The target was an antibiotic biosynthesis monooxygenase from Sulfobacillus, possibly a single domain of the protein. Its site spanned a helical surface and a neighbouring strand, and the starting design was an 87-residue minibinder that met it with three helices.

Target sequence: MVVLTAHYVTRPEDTDAILTDLATMTELVRMHEPGCAEYRVLRRVDQPHELLLYEAYQDQAALEAHSATAYFQEIVLGRIVPRLISRERTLWTVAGDPV

Starting design: SKEERAVRKAERLGKKLVKVEKKIQRAKRKAEKKGTSGSKKFEKKLNKLRKKYKKILKDGFKLVKSQSSPKTKKKAQRAFLKNVLNY

Predicted starting complex, target first:
Amino acid sequence: MVVLTAHYVTRPEDTDAILTDLATMTELVRMHEPGCAEYRVLRRVDQPHELLLYEAYQDQAALEAHSATAYFQEIVLGRIVPRLISRERTLWTVAGDPV
Amino acid sequence: SKEERAVRKAERLGKKLVKVEKKIQRAKRKAEKKGTSGSKKFEKKLNKLRKKYKKILKDGFKLVKSQSSPKTKKKAQRAFLKNVLNY
Repeated sequence: MVVLTAHYVTRPEDTDAILTDLATMTELVRMHEPGCAEYRVLRRVDQPHELLLYEAYQDQAALEAHSATAYFQEIVLGRIVPRLISRERTLWTVAGDPV
Repeated sequence: SKEERAVRKAERLGKKLVKVEKKIQRAKRKAEKKGTSGSKKFEKKLNKLRKKYKKILKDGFKLVKSQSSPKTKKKAQRAFLKNVLNY
């Protein structure tokens, strides 16, 4: 299992539009990506313009398939990323899984 | 080889994309610090950077799609997205 976290910092005036785009992404991933076990959008309690995406893929191939979709290119790279103040992506494995 | 050049070009486009993304981020932070977020000058600068970003993004995926073999498409896509996605 490959786990990905993405911390997005948004301007308050952009947050709702980005959440709408992320809701669309969540539905598309649910519909088209059986290799994605989790796709969750979290909103920071005290700083609601900060978002954390928690994504779990069965393997590296499933993660790469996600990045290859036309909707990832259009929505994430084309609409969300250029509206962010900053982003940080981190890859994780499940502790105790083989490397 | 022709395939090696395409992969190297894809990587260069990905690096350019991240550089422009960072310019957008810096412009937004600077405008907030100065209180100029919403001025015509800031919006014009932001629009120019976003157009450049979108062109590089389009060019990168066009390059990937134009490769004839699935193996080369996968290598070019990995190279294009390497810096964008921290692969």

All structures and binding outcomes here were computed, not measured. Each variant was made from the best design so far and compared with it, and every edit refers to a binder residue.

## Variant 1: K54P + K74Q

Binder K54, in helix 2, grazed target G78, and binder K74, in helix 3, grazed target E64. Compared with the starting design, K54P + K74Q was predicted to be far worse.

No reliable pose emerged. Proline lacks the backbone NH that a helix needs, so a disrupted helix 2 was a plausible cause, although the two edits were not separated.

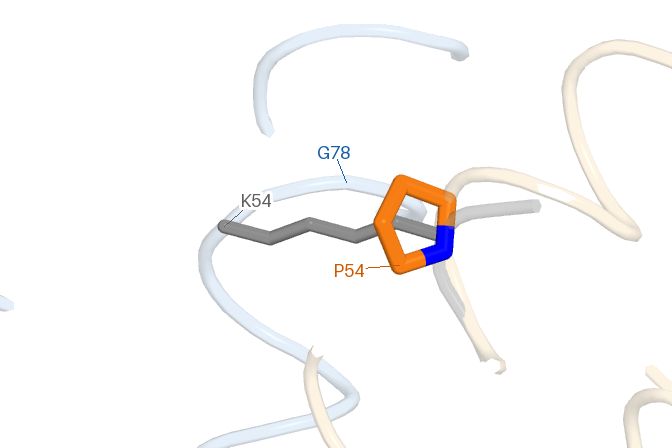
K54P near target G78, with the variant laid onto the earlier pose; in close-ups the old side chain is gray, the new one orange and the target's residues blue. In every panel, a dashed line is a polar contact in that particular model; some don't hold up in repeat predictions, and the text doesn't count them.

## Variant 2: F61M + Y87F

Binder F61, in helix 2, lay against target Q73 and L77, while the binder's terminal Y87 hydrogen-bonded to target S67. With F61M + Y87F, predicted binding weakened sharply, and the starting design stayed.

Binder M61 kept only target Q73. Binder F87, lacking the hydroxyl, rested on target R87 instead. The lost contacts may have mattered, but binder V84 and L85 gained others, leaving the size of the drop unexplained.

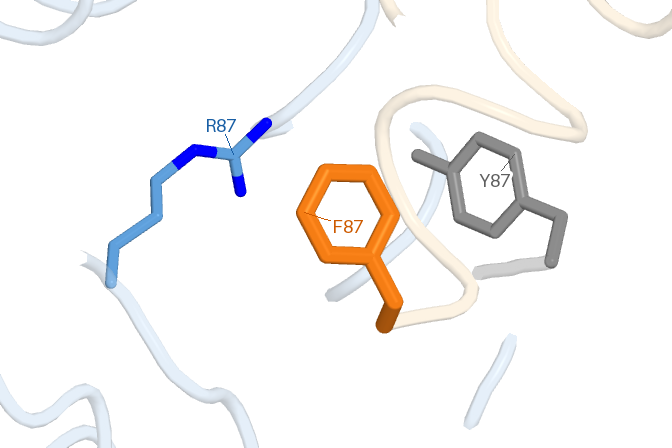
Y87F beside target R87, with the old binder laid onto the new pose.

## Variant 3: K28L + Y87F

Binder K28, in helix 1, hydrogen-bonded to the backbone of target R83, and binder Y87 to target S67. With K28L + Y87F in place, the binder was predicted to bind far better. Both edits were carried forward.

Binder L28 settled against target R11 and I85, while binder F87 only brushed target R89. Binder I24 and R50 also gained contact with target P82. Removing a positive charge near target R11 and R83 may have helped. Y87F had also appeared in a losing variant, which pointed toward K28L without isolating it.

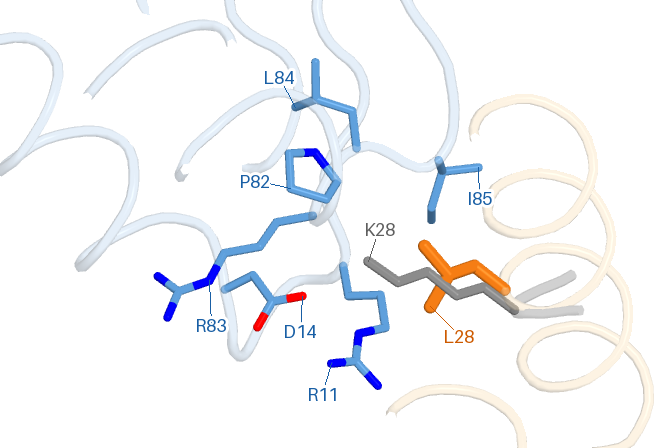
K28L among target R11, P82, R83 and I85.

## Variant 4: Q25I + Q77V

Binder Q25, in helix 1, rested on target I85 and S86. Binder Q77, in helix 3, touched target A68 and hydrogen-bonded to target Q73. Against the target, the Q25I + Q77V variant was predicted to perform worse than the best design so far.

Binder I25 retained only target I85, and binder V77 made no lasting contact. Shorter, β-branched side chains probably reached less well, and they also suit helices less than glutamine does.

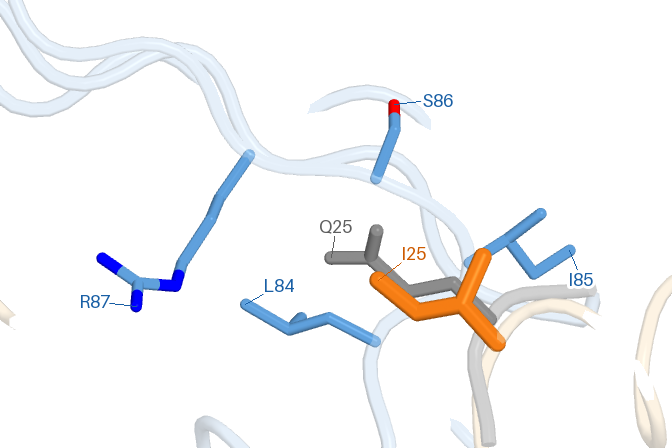
Q25I beside target I85 and S86.

## Variant 5: K54H + F61L + K74M

Binder K54 and K74 skimmed target G78 and E64, respectively, and binder F61 now leaned on target Q73 alone. The prediction for K54H + F61L + K74M was about equivalent to the best design so far, which stayed.

Binder H54 met target G78 and hydrogen-bonded to its backbone, binder L61 kept target Q73, and binder M74 had no stable partner. Position 61 apparently did not need an aromatic ring, and the extra hydrogen bond brought no net gain.

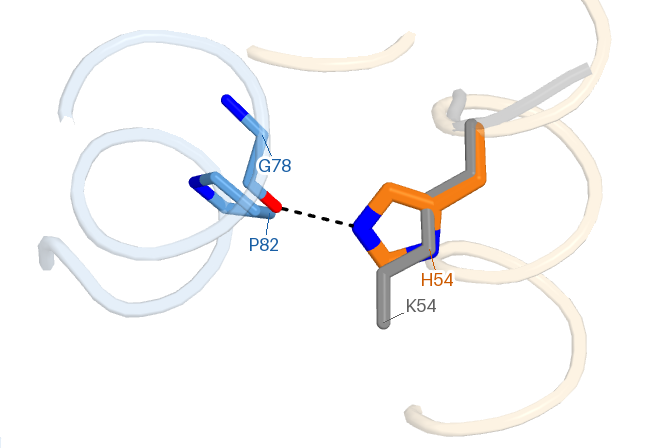
K54H near target G78 and P82.

## Variant 6: E32D + F87H

Binder E32, in helix 1, lay against target R11 but close to the like charge of target E13. Binder F87 brushed target R89. With E32D + F87H, predicted binding held steady, and neither edit was kept.

The shorter binder D32 withdrew from the target, perhaps giving up a useful contact and a repulsion together. Binder H87 only grazed target R87.

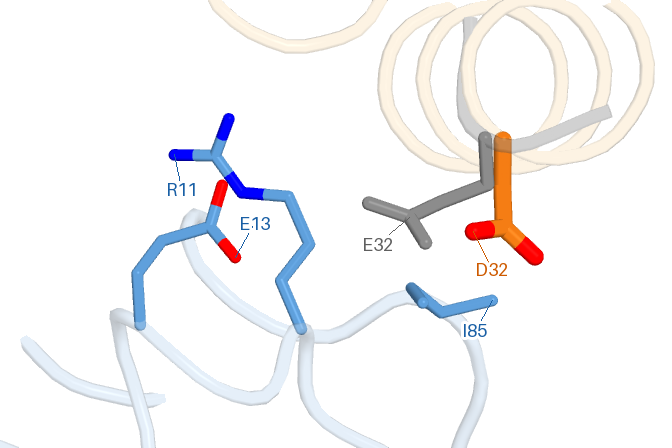
E32D near target R11, E13 and I85.

## Variant 7: L28A + K74R

Binder L28 sat against target R11 and I85, and binder K74 grazed target E64. With L28A + K74R in place, the binder was expected to bind about as well as before, so the best design so far stood.

Binder A28 scarcely reached target I85, and binder R74 found no steady partner. Elsewhere, binder S37 hydrogen-bonded to target E13 and binder R50 paired with target D14, though binder E43 neared the like charge of target E13. Either the new bonds compensated, or losing the original lysine mattered more than gaining leucine.

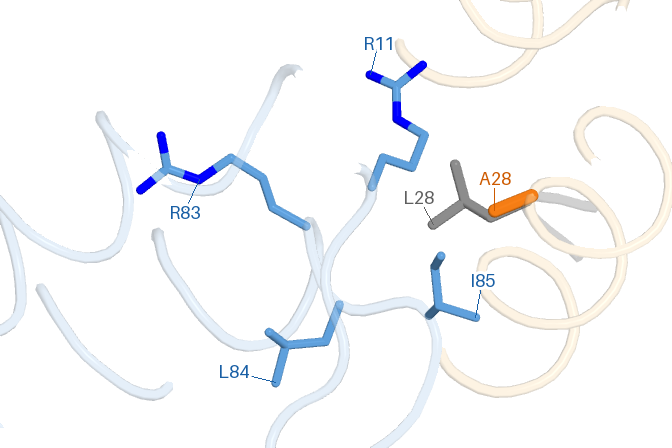
L28A near target R11 and I85.

## Variant 8: K54W + F87D

Binder K54 and F87 had only glancing contacts, with target G78 and R89, respectively. The K54W + F87D variant was predicted to perform on par with the best design so far and was not kept.

Binder W54 hydrogen-bonded to the backbone of target G78. Binder D87 merely brushed target R87, despite their opposite charges. Tolerance of such different chemistry suggested that both side chains were peripheral.

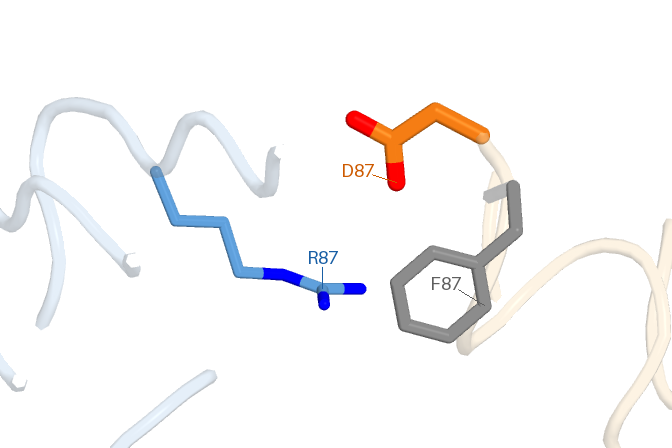
F87D beside target R87, with the old binder laid onto the new pose.

## Variant 9: R50M + Q77R + N86R

Binder R50, in helix 2, lay along target P82 and R83 and hydrogen-bonded to the P82 backbone, close to the like charge of target R11. Binder Q77 engaged target A68 and Q73, and binder N86 grazed target R89. R50M + Q77R + N86R came out about equivalent in the prediction, changing nothing.

Binder M50 kept target P82, binder R77 kept target A68, and binder R86 still grazed target R89. Relief of repulsion at position 50 may have offset the lost hydrogen bonds.

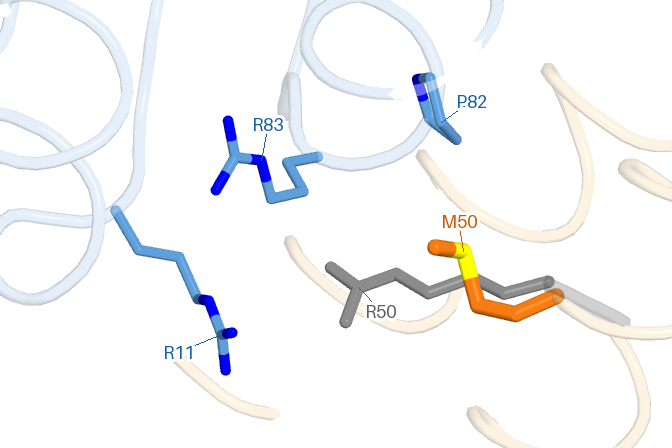
R50M near target R11, P82 and R83.

## Variant 10: Q25V + F42E + L57F

Binder Q25 rested on target I85 and S86. In helix 2, binder F42 brushed target R11 and binder L57 pressed against target L77. With Q25V + F42E + L57F, predicted binding weakened greatly.

The complex could not be modelled with confidence, so contacts offered no explanation. Branching at 25, a new charge at 42 and added bulk at 57 were all possible causes.

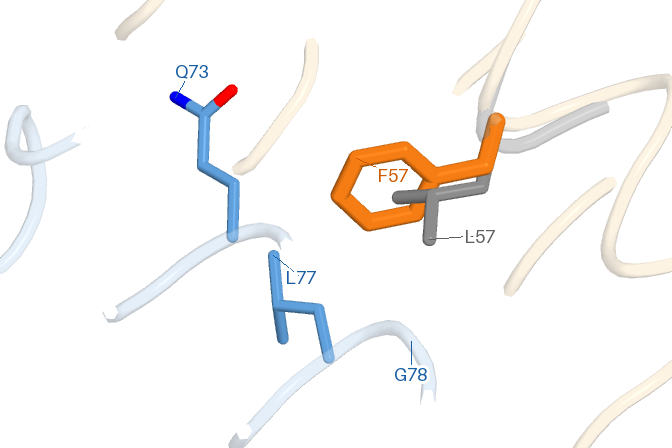
L57F near target Q73, L77 and G78, with the variant laid onto the earlier pose.

## Variant 11: K54V + L57Y + Q77M

Binder K54 skimmed target G78, binder L57 met target L77, and binder Q77 engaged target A68 and Q73. With K54V + L57Y + Q77M in place, the binder was expected to bind worse.

Binder V54 still skimmed target G78. Binder Y57 lay against target Q73 and G78 instead of L77, and binder M77 lost the hydrogen bond, only grazing its former partners. Giving up the leucine pairing or that bond could have contributed.

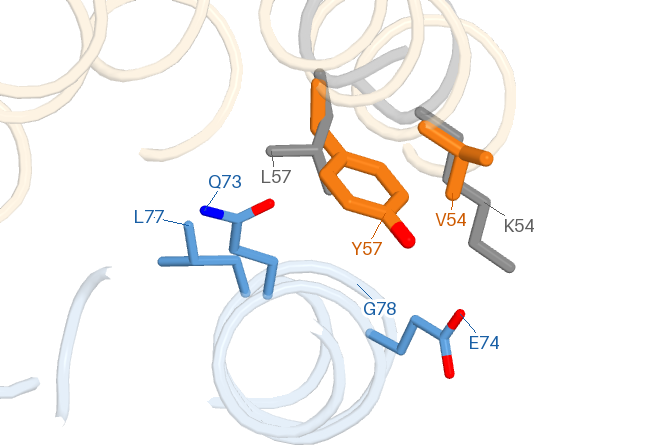
L57Y and K54V near target Q73, L77 and G78.

## Variant 12: R50L + L57F

Binder R50 contacted target P82 and R83, with a hydrogen bond to the P82 backbone, and binder L57 rested on target L77. The R50L + L57F variant was predicted to perform worse than the best design so far.

Binder L50 kept only nonpolar contact with target P82. Binder F57 spread across target Q73, L77 and G78, but binder Y53 lost its packing against target L77 and V81. The larger ring may have gained contacts at its neighbour's expense.

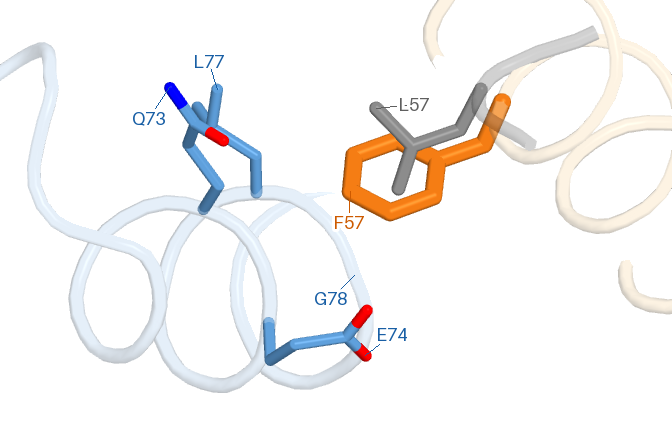
L57F near target Q73, L77 and G78.

## Variant 13: K54S + L81N + V84M

Binder K54 grazed target G78. In helix 3, binder L81 lightly touched target S67 and L77, while binder V84 met target L77 and made a backbone hydrogen bond to target R87. K54S + L81N + V84M was predicted to be about equivalent and was set aside.

Binder S54 lost contact, and binder N81 hydrogen-bonded to the backbone of target S67. Binder M84 left target L77 but kept the backbone bond, which needs no particular side chain and may have preserved the fit.

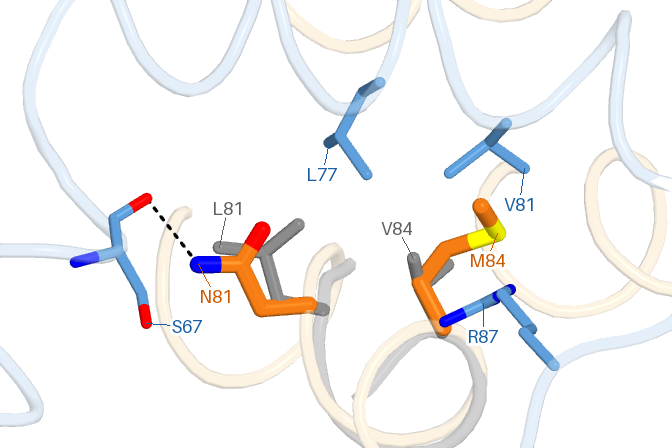
V84M and L81N near target S67, L77, V81 and R87.

## Variant 14: K74I + Q77V + L85Y

In helix 3, binder K74 brushed target E64, binder Q77 engaged target A68 and Q73, and binder L85 sat against target F72. With K74I + Q77V + L85Y, predicted binding weakened.

Binder I74 had no lasting contact, and binder V77 only grazed target Q73. Binder Y85 reached target L4, L63, S67, F72 and R89, with a backbone hydrogen bond to the last. This wider footprint either fitted poorly or failed to offset the other edits.

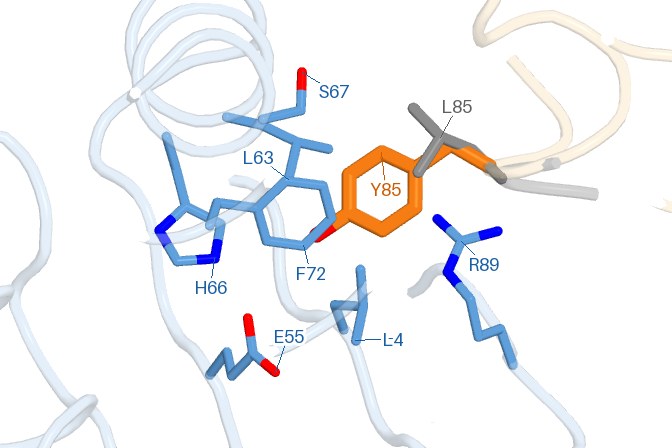
L85Y among target L4, L63, S67, F72 and R89.

## Variant 15: Q25R + L85F

Binder Q25 lay on target I85 and S86, and binder L85 on target F72. With Q25R + L85F in place, the binder was expected to bind worse.

Binder R25 kept only target I85, while binder F85 added target S67 and R89. Binder Y53 lost target V81, and binder Q77 lost its hydrogen bond to target Q73. The ring may have shifted the binder, or the added positive charge may have suited this arginine-rich strand poorly.

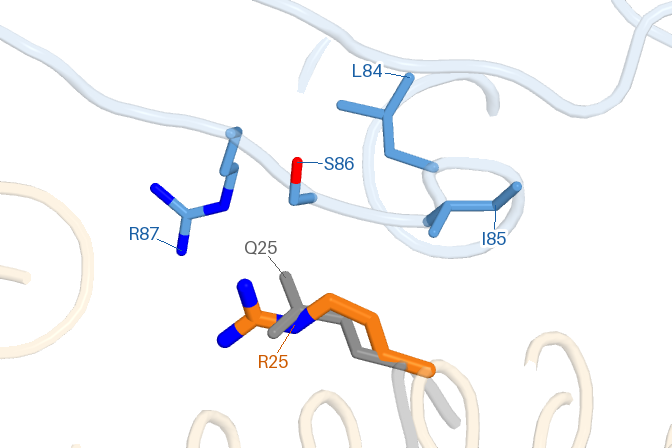
Q25R near target I85, S86 and R87.

## Variant 16: I24T + L28Y

In helix 1, binder I24 rested on target P82, and binder L28 on target R11 and I85. The I24T + L28Y variant was predicted to perform far worse than the best design so far.

The smaller, more polar binder T24 hardly reached target P82. Binder Y28 added target L84, but binder R29 lost both its packing and its hydrogen bond with target I85. Tyrosine may have crowded helix 1 away from the strand just as threonine loosened its hold.

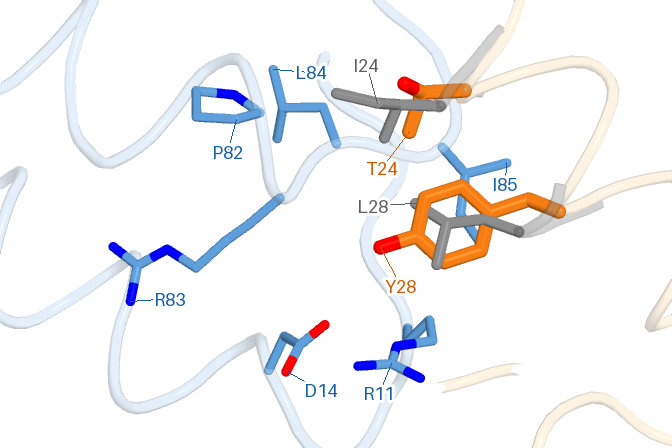
L28Y and I24T near target R11, P82, L84 and I85.

## Variant 17: R29K + E32I + F61M

Binder R29 lay against target I85 and hydrogen-bonded to its backbone. Binder E32 touched target R11 near the like-charged target E13, and binder F61 met target Q73. Compared with the best design so far, R29K + E32I + F61M was predicted to be better, and all three edits were carried forward.

Binder K29 kept the packing without the hydrogen bond, and binder I32 joined it on target I85. Binder M61 kept target Q73, and binder S37 gained a hydrogen bond to target R11. Replacing a repulsion with nonpolar contact was a plausible reason, though no edit was isolated. F61M had now appeared in both a loss and a gain.

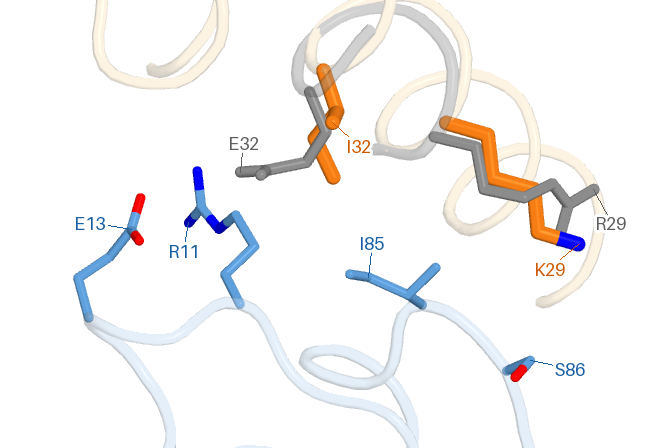
E32I and R29K near target R11, E13 and I85.

## Variant 18: L28Y + K29S + R50W

Binder L28 and K29 both covered target I85, with L28 also on target R11, and binder R50 engaged target P82 and R83. With L28Y + K29S + R50W, predicted binding weakened.

Binder Y28 added target R83 and L84, but binder S29 lost contact and binder S37 lost its bond to target R11. Binder W50 kept target P82, including the hydrogen bond, but not R83. Crowding at 28 and thinner cover of target I85 were possible causes.

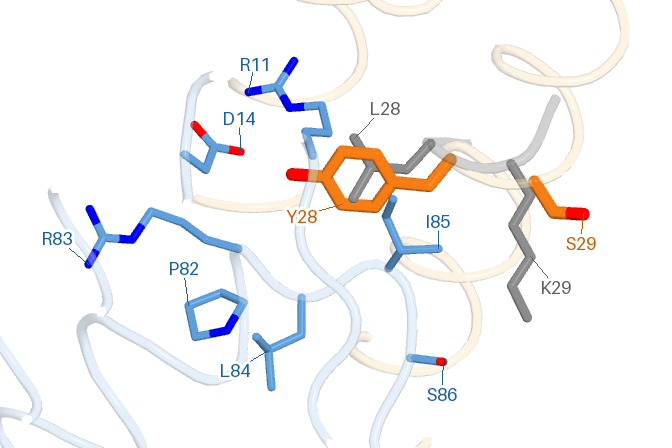
L28Y and K29S near target R11, R83, L84 and I85.

## Variant 19: Q25A + E43Q + R78K

Binder Q25 rested on target I85. Binder E43, in helix 2, formed a salt bridge with target R11, and binder R78, in helix 3, formed another with target E64. With Q25A + E43Q + R78K in place, the binder was expected to bind worse.

All three new side chains made only slight contact, and both salt bridges disappeared. Glutamine lacks glutamate's charge, and lysine keeps arginine's charge without its broad guanidinium group, so even these conservative edits may have been costly.

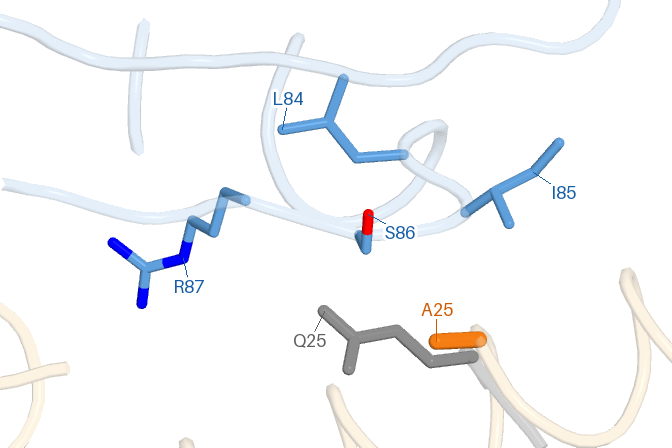
Q25A near target L84 and I85.

## What the target wanted

The overall best was variant 17, carrying K28L + R29K + E32I + F61M + Y87F. It had a confidently modelled interface and was predicted to bind far better than the starting design.

Final design: SKEERAVRKAERLGKKLVKVEKKIQRALKKAIKKGTSGSKKFEKKLNKLRKKYKKILKDGMKLVKSQSSPKTKKKAQRAFLKNVLNF

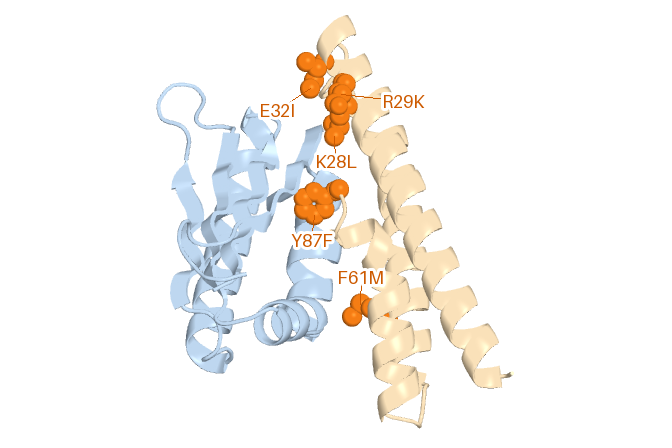
The whole final complex, with the target pale blue, the binder pale orange and the side chains that differ from the start as orange spheres.

The predictions favored covering target I85 with binder Q25, L28, K29 and I32, and target P82 with binder I24 and R50. Binder position 28 suited a modest nonpolar side chain, and position 32 an uncharged aliphatic one. Binder Y53, L57 and V84 gathered around target L77, binder L85 met target F72, and the backbones of binder 84 and 85 bonded to the target strand. Salt bridges joined binder E21, E43 and R78 to target R87, R11 and E64, respectively. Binder E21 and Y53 were never edited, so their importance rested on contacts alone.

Because edits always came in groups, the cautions were patterns rather than proofs. The predictions favored keeping binder Q25, since every variant replacing it fared worse, and a long polar side chain at binder 77. They disfavored aromatic rings at binder 28, 57 and 85, even when these touched more of the target, and proline within helix 2. Binder positions 54, 74 and 87 otherwise tolerated varied chemistry. Overall, they favored compact nonpolar packing bordered by complementary charges over added bulk.